Target, UPF0102 protein GX955_03260 from Treponema sp.: MQKLKSTPLSTSEKGKKGEERAVRYLVEKNYEILEQNWRTRKGEIDIIAKQDECIIFVEVKTIPKGNIDTLSRLLDKQKQEKILKTAKYYLENNRQYSNYYIRFDVLVMGLASLEEVYHIENAFLE

Starting binder, a 69-residue minibinder: MSEAELRKMKRELRRIASYIILFLAILQDYVQDRIDKSSDEEKVEELREIYDKLESLKEAFYEIKEMVR

Folding the sequences together gives this model.
Amino acid sequence: MQKLKSTPLSTSEKGKKGEERAVRYLVEKNYEILEQNWRTRKGEIDIIAKQDECIIFVEVKTIPKGNIDTLSRLLDKQKQEKILKTAKYYLENNRQYSNYYIRFDVLVMGLASLEEVYHIENAFLE
Amino acid sequence: MSEAELRKMKRELRRIASYIILFLAILQDYVQDRIDKSSDEEKVEELREIYDKLESLKEAFYEIKEMVR
Repeated sequence: MQKLKSTPLSTSEKGKKGEERAVRYLVEKNYEILEQNWRTRKGEIDIIAKQDECIIFVEVKTIPKGNIDTLSRLLDKQKQEKILKTAKYYLENNRQYSNYYIRFDVLVMGLASLEEVYHIENAFLE
Repeated sequence: MSEAELRKMKRELRRIASYIILFLAILQDYVQDRIDKSSDEEKVEELREIYDKLESLKEAFYEIKEMVR
């Protein structure tokens, strides 16, 4: 059995690997990826995807090992409000989706490994 | 109960279960980090038992998500 030596990933490397894994996860679940890292003056959305007649705005979280403060960051209402405003701007500029359902999801990874994905559909509370 | 009300209830139950699973996973990660930093074999064994219990709870909530899909 080969023993893998691993160097801890930097924050930037974990974020990139986490977003790459998130895209793979969504594609494996038959989502169509519309945008990645969609940036505007109003904010940024990590992934915008489509499945059936639903547009899904996805926040990707890669959690540092042993960091229990993650719970407070998942419930950040200020971040949720910024994402909601940015999503509205996207929809105003993509009127072909005006009759679609809208959903906000969170993908969390990095707890045990970058390959393990925790998907929370309809993650925004209220 | 209407069909729409049932779909809404199932959606809420799946969302709640997903958050519970995530919180259990965060706690497992915390426990694993303490295991990794400890040289006390007796404390490590206690922590592994806690880790395994958390795994069983996660499995139970995954089953609940399937039941309400």

The binder's first helix lies across a largely hydrophobic site. The target supplies helical residues Ile68, Leu71 and Leu74, strand residues Val108, Tyr118 and Ile120, and loops around Gly66, Leu111 and Ala123. All structures and binding changes here are computed, and none has been confirmed by measurement. Each candidate alters the binder and is compared with the current lead, initially the starting design.

Q: Does Ser18→Arg/Tyr19→His/Ala25→Gly leave the binder's affinity intact?

A: No, predicted affinity drops. In the lead, Ser18 touches target Ile120, Tyr19 meets Ile120 and hydrogen-bonds to the Ala123 backbone, and Ala25 rests against Tyr118. The candidate cannot be placed reliably on the target. Crowding by arginine, a smaller ring and a helix loosened by glycine are all possible causes.

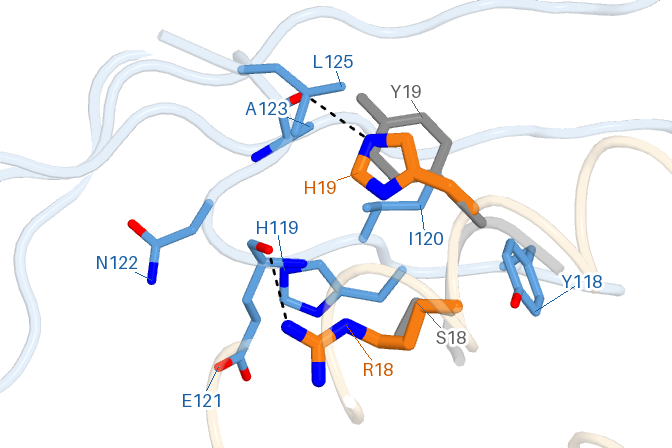
Ser18→Arg and Tyr19→His near target Ile120 and Ala123, with old side chains gray, new ones orange and target residues blue. These views use one predicted model apiece and draw its polar contacts as dashes; the text follows the consensus of the predictions, so the two can differ.

Q: Assume Phe23→Ile is introduced. Is binding predicted to drop?

A: No, it is predicted to stay level, and the lead stands. Isoleucine touches target Leu71 just as phenylalanine does, and binder Tyr19 picks up Leu75. This first-helix position seems to accept a hydrophobic side chain with or without a ring.

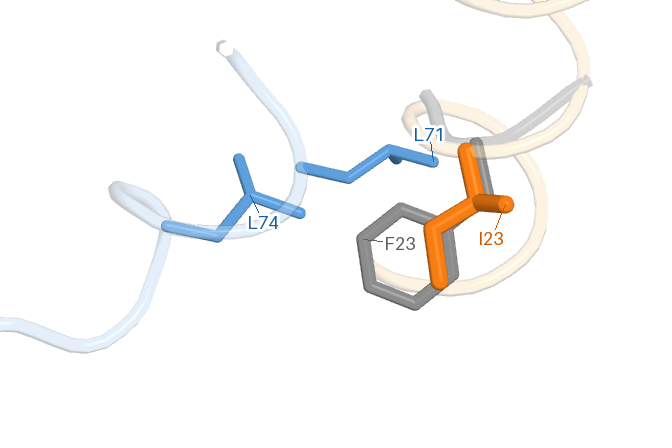
Phe23→Ile beside target Leu71 and Leu74.

Q: Does Arg15→Glu/Ile26→Ala/Asp29→Glu strengthen binding?

A: No, predicted binding gets weaker, and no dependable binding mode emerges. In the lead, Arg15 touches target Asn122, Ile26 nestles among Ile68, Thr70, Leu71 and Leu111, and Asp29 hydrogen-bonds to the Gly66 backbone. Alanine would remove much of that hydrophobic packing, but the charge reversal and the longer acid could also contribute.

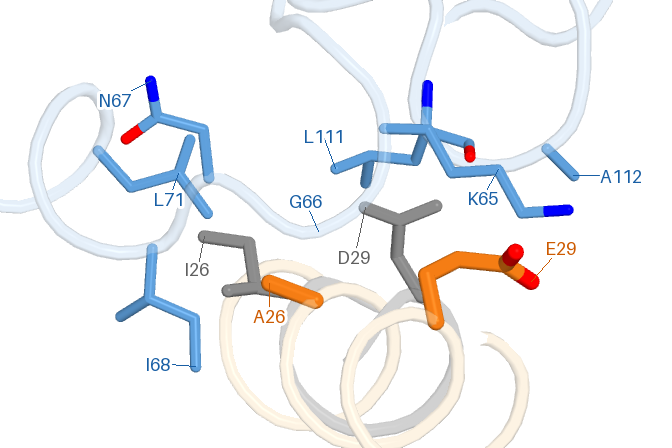
Asp29→Glu and Ile26→Ala near target Gly66, Ile68, Leu71 and Leu111.

Q: What consequence does Arg15→Trp have for binding?

A: Binding is predicted to weaken. Arginine lies against target Asn122, whereas with tryptophan the binder's placement becomes uncertain. A rigid, bulky ring may suit this loop less well than a flexible, charged side chain.

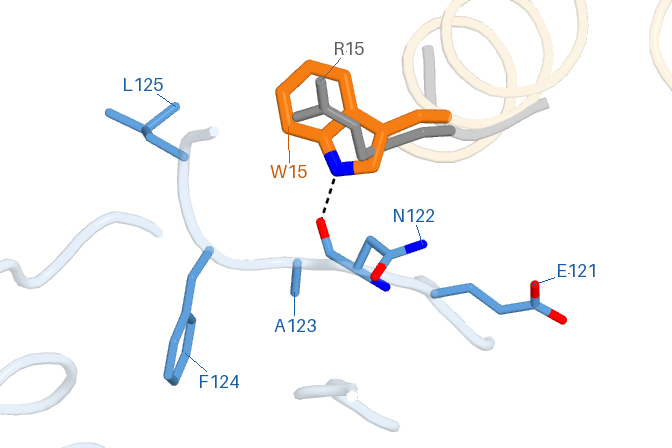
Arg15→Trp by target Asn122, Ala123 and Phe124.

Q: What is the expected affinity change for Asp36→Met?

A: None to speak of, so the lead is unchanged. Asp36, far along the first helix, forms a salt bridge with target Lys65, while methionine makes no lasting contact. The bridge apparently adds little, as is common for ion pairs exposed to water.

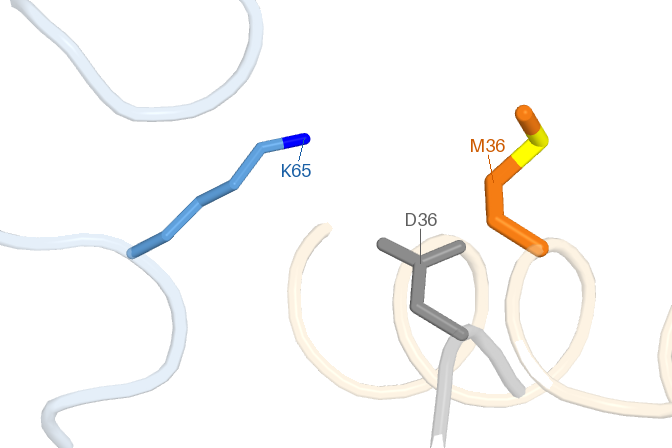
Asp36→Met near target Lys65.

Q: Good or bad for binding: Arg11→Glu/Leu22→Lys/Ile26→Leu?

A: Very bad, by prediction, and the complex cannot be modelled with confidence. In the lead, Arg11 only grazes target Asn122, but Leu22 sits among Leu74, Val108, Tyr118 and Ile120, with Ile26 a turn away against Leu71 and Leu111. Burying lysine's charge in that hydrophobic patch is the likeliest problem, though it is not tested alone.

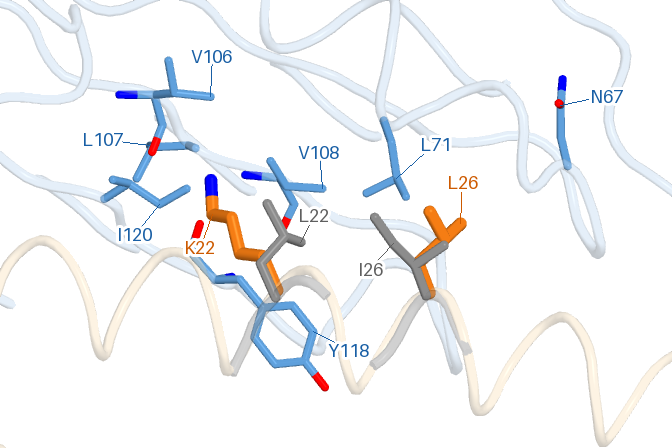
Leu22→Lys and Ile26→Leu, laid onto the earlier design's pose, near target Leu71, Val108, Tyr118 and Ile120.

Q: Does Leu22→Val leave affinity intact?

A: Predicted affinity actually increases, and this candidate becomes the current lead. Valine gives up target Leu74 but keeps Val108, Tyr118 and Ile120, while binder Tyr19 gains Leu75. The shorter side chain may let the helix settle more comfortably while keeping the patch hydrophobic.

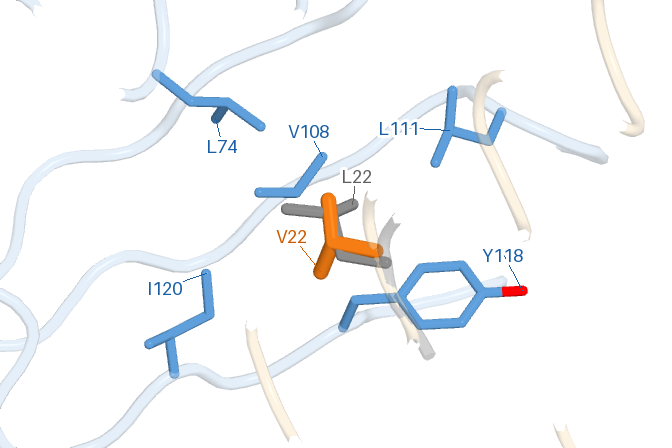
Leu22→Val among target Leu74, Val108, Tyr118 and Ile120.

Q: Assume Tyr19→Val is introduced. Is binding predicted to drop?

A: Yes, it is predicted to drop. Tyrosine spans target Leu75, Ile120 and Ala123 and hydrogen-bonds to the Ala123 backbone. Valine keeps only Ile120, probably because it is too short to cross the pocket and has no side-chain donor.

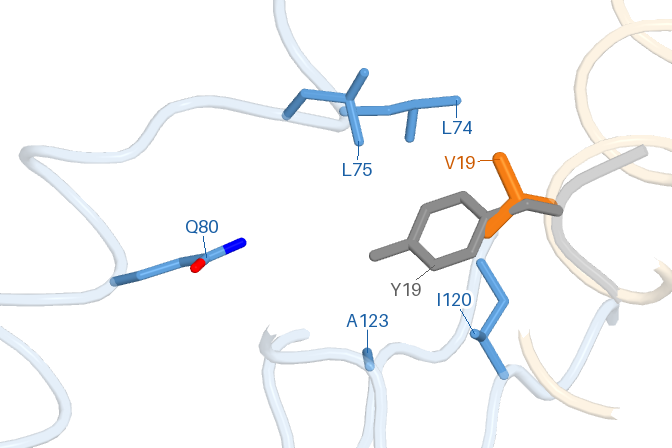
Tyr19→Val near target Leu75, Ile120 and Ala123.

Q: Does Ala25→Glu strengthen binding?

A: No, predicted binding gets much weaker, with no trustworthy docking left. Alanine's methyl group lies against target Tyr118 in the lead. There is probably little room here for a longer side chain, and little water to stabilize a charge.

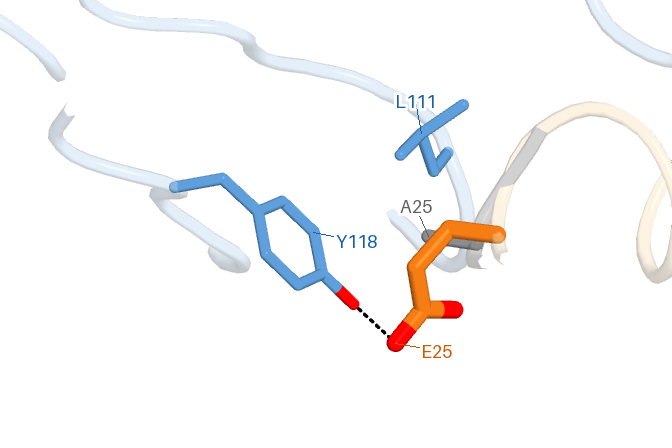
Ala25→Glu near target Leu111 and Tyr118.

Q: What consequence does Tyr19→Met have for binding?

A: Predicted binding becomes weaker. Like valine, methionine holds on to target Ile120 but loses Leu75, Ala123 and the hydrogen bond. Binder Phe23 also loses target Leu74. Extra length seems no substitute for a broad ring bearing a donor.

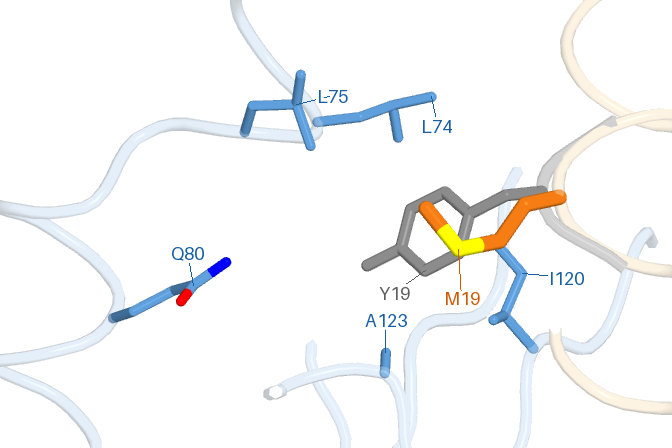
Tyr19→Met near target Leu74, Leu75, Ile120 and Ala123.

Q: What is the expected affinity change for Tyr62→Lys?

A: An increase, making this the current lead. On the binder's second helix, tyrosine only brushes target Tyr118, and lysine only brushes Glu115. Opposite charges may help, but such faint contacts explain little.

The first helix also shifts its grip. Arg15 gains a hydrogen bond to the target's Phe124 backbone and Ile21 reaches Leu114, while Val22, Ala25 and Ile26 lose target Ile120, Tyr118 and Thr70, respectively. The benefit may therefore be indirect.

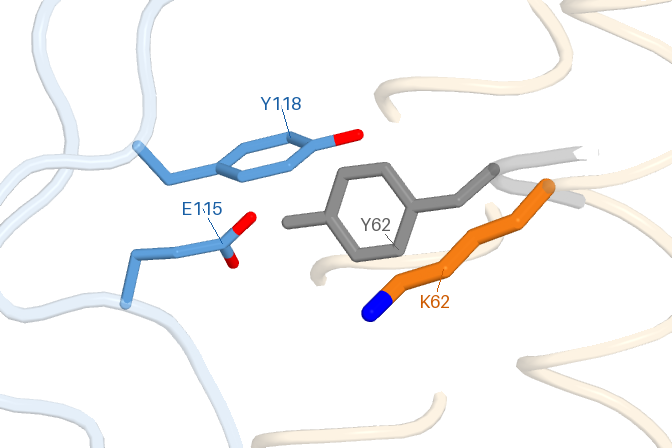
Tyr62→Lys near target Glu115 and Tyr118.

Q: Good or bad for binding: Ala17→Ser/Tyr19→Trp/Ile26→Val?

A: Good, by prediction, and all three changes enter the current lead. Tryptophan keeps tyrosine's contacts with target Leu74, Leu75, Ile120 and Ala123, including the backbone hydrogen bond, and adds Lys61, Val106 and Leu125. Val26 retains Leu71 and Leu111 but lets go of Ile63 and Ile68. Position 17 has no sustained contact before or after.

Binder Ala25 and Gln28 gain hydrogen bonds to target Ser113, while binder Tyr51 loses one. Fuller occupation of the pocket by tryptophan is an appealing explanation, but no candidate separates the three changes.

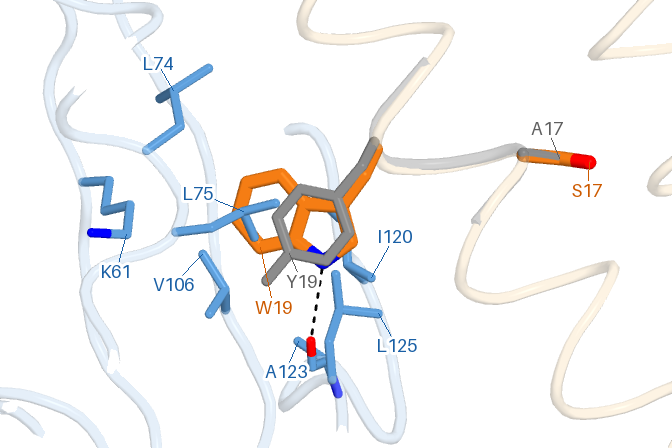
Tyr19→Trp and Ala17→Ser, with target Lys61, Leu75, Val106, Ile120, Ala123 and Leu125.

Q: Does Asp29→Met leave affinity intact?

A: No, predicted affinity drops sharply. Asp29 now hydrogen-bonds to target Ser113 and to the backbones of Ala112 and Ser113. Methionine cannot reproduce this network and instead touches Ile63, Pro64, Lys65 and Leu111. Binder Trp19, Ile21 and Ala25 also lose contacts, and gains elsewhere do not appear to compensate. The aspartate seems to anchor the helix to this loop.

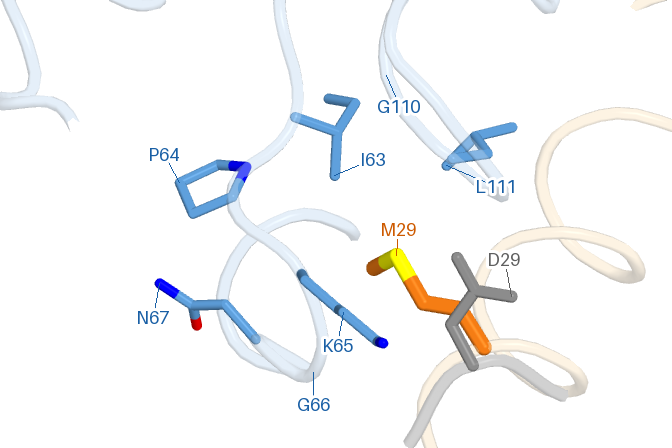
Asp29→Met near target Ile63, Pro64, Lys65 and Leu111.

Q: Assume Gln28→Met is introduced. Is binding predicted to drop?

A: No, it is predicted to hold steady, and the lead keeps glutamine. Methionine still touches target Ser113 but gives up the hydrogen bond. That bond looks dispensable, perhaps because neighbouring Asp29 already holds the same loop.

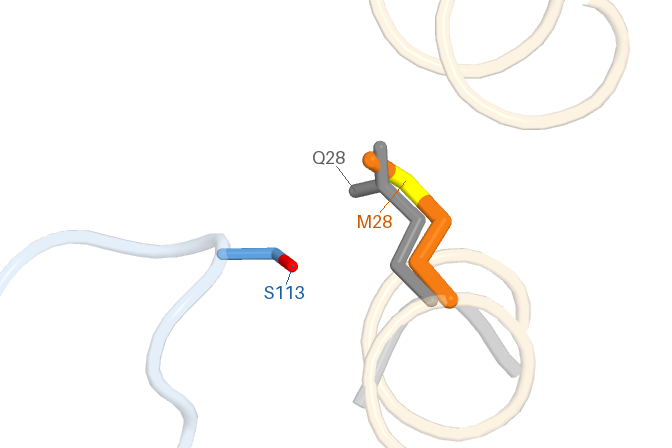
Gln28→Met beside target Ser113.

Q: Does Ser39→Gly strengthen binding?

A: No, predicted binding stays about the same, and the change is not kept. Position 39 lies in a binder loop, where glycine is often tolerated, and neither side chain nor backbone keeps up any contact with the target.

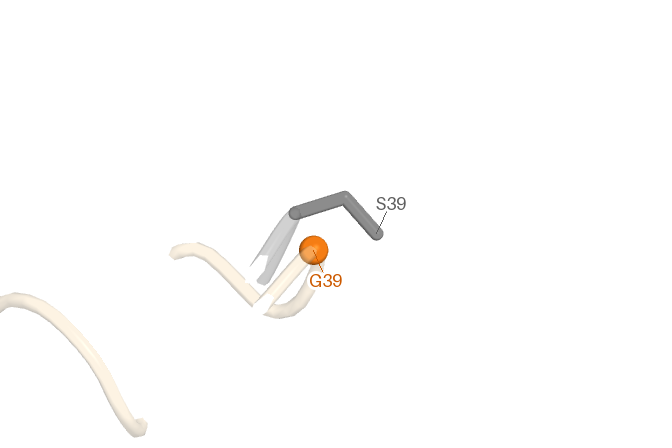
Ser39→Gly, with no target residue close enough to be drawn.

Q: What consequence does Val26→Ile/Asp29→Pro/Lys62→Leu have for binding?

A: Predicted binding becomes far weaker. Ile26 adds target Ile63 and Leu74 to its contacts, and position 62 stays clear of the target either way. Pro29 loses all of aspartate's contacts, and binder Ala25 loses its backbone hydrogen bond to target Ser113. Proline is the main suspect, since it also disrupts helices and earlier leads tolerate Ile26, but the changes are made together.

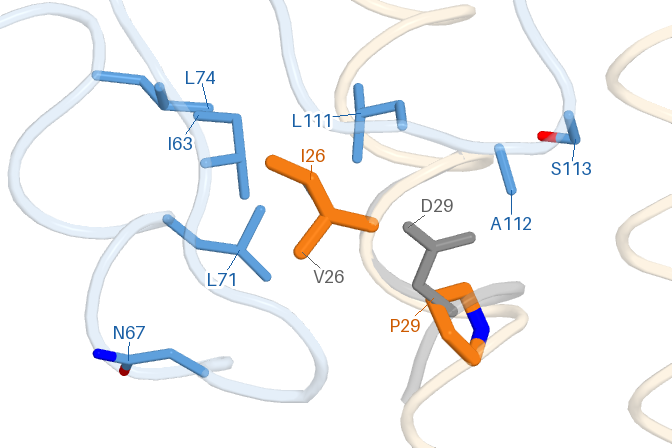
Val26→Ile and Asp29→Pro near target Leu71, Leu111, Ala112 and Ser113.

Q: What is the expected affinity change for Arg15→Tyr?

A: A large decrease. Tyrosine still touches target Ala123 and Leu125 but loses Asn122, including arginine's hydrogen bond to its backbone. Binder Trp19 also loses its hold on target Ala123, and Ala25 its bond to Ser113. As with tryptophan at position 15, a ring seems a poor replacement for arginine, and here it may unseat the neighbouring pocket residue.

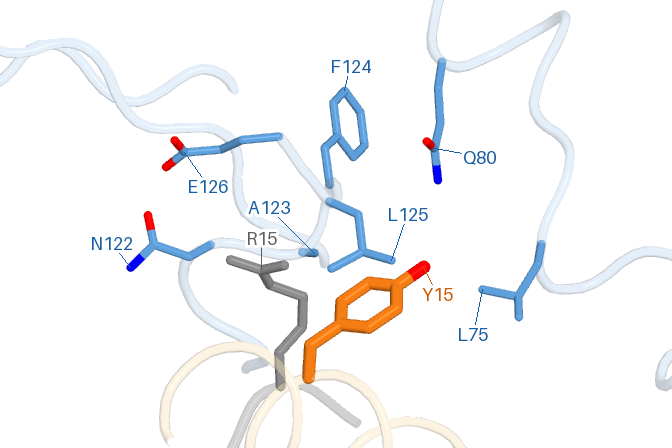
Arg15→Tyr near target Asn122, Ala123 and Leu125.

The best design overall carries Ala17→Ser/Tyr19→Trp/Leu22→Val/Ile26→Val/Tyr62→Lys. It is predicted to bind far better than the starting binder, with a confidently modelled interface.

Final binder: MSEAELRKMKRELRRISSWIIVFLAVLQDYVQDRIDKSSDEEKVEELREIYDKLESLKEAFKEIKEMVR

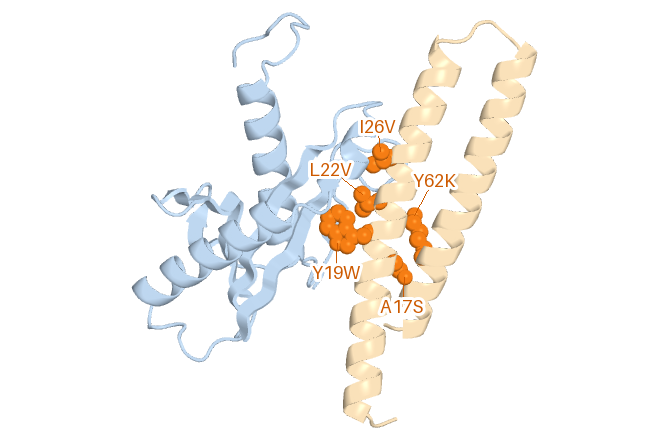
The final complex, with the target pale blue, the binder pale orange and side chains that differ from the start as orange spheres.

For this target, the predictions favor a helix with a well-fitted hydrophobic face and a polar anchor at each end. Binder position 19 does best with a large aromatic that can hydrogen-bond to the target's Ala123 backbone, tryptophan in the best design. Compact hydrophobic residues suit position 22, against target Val108 and Tyr118, and position 26, against Leu71 and Leu111. Position 23 accepts phenylalanine or isoleucine, and alanine suits position 25.

The favored anchors are binder Arg15 at the target's Asn122 backbone and binder Asp29 at Ala112 and Ser113. Lysine is preferred to tyrosine at binder position 62, for uncertain reasons, while the changes tried at 28, 36 and 39 matter little. The predictions argue against rings at 15, valine or methionine at 19, glutamate at 25 and methionine at 29. Lysine at 22 and proline at 29 also look best avoided, though each appears only alongside other changes.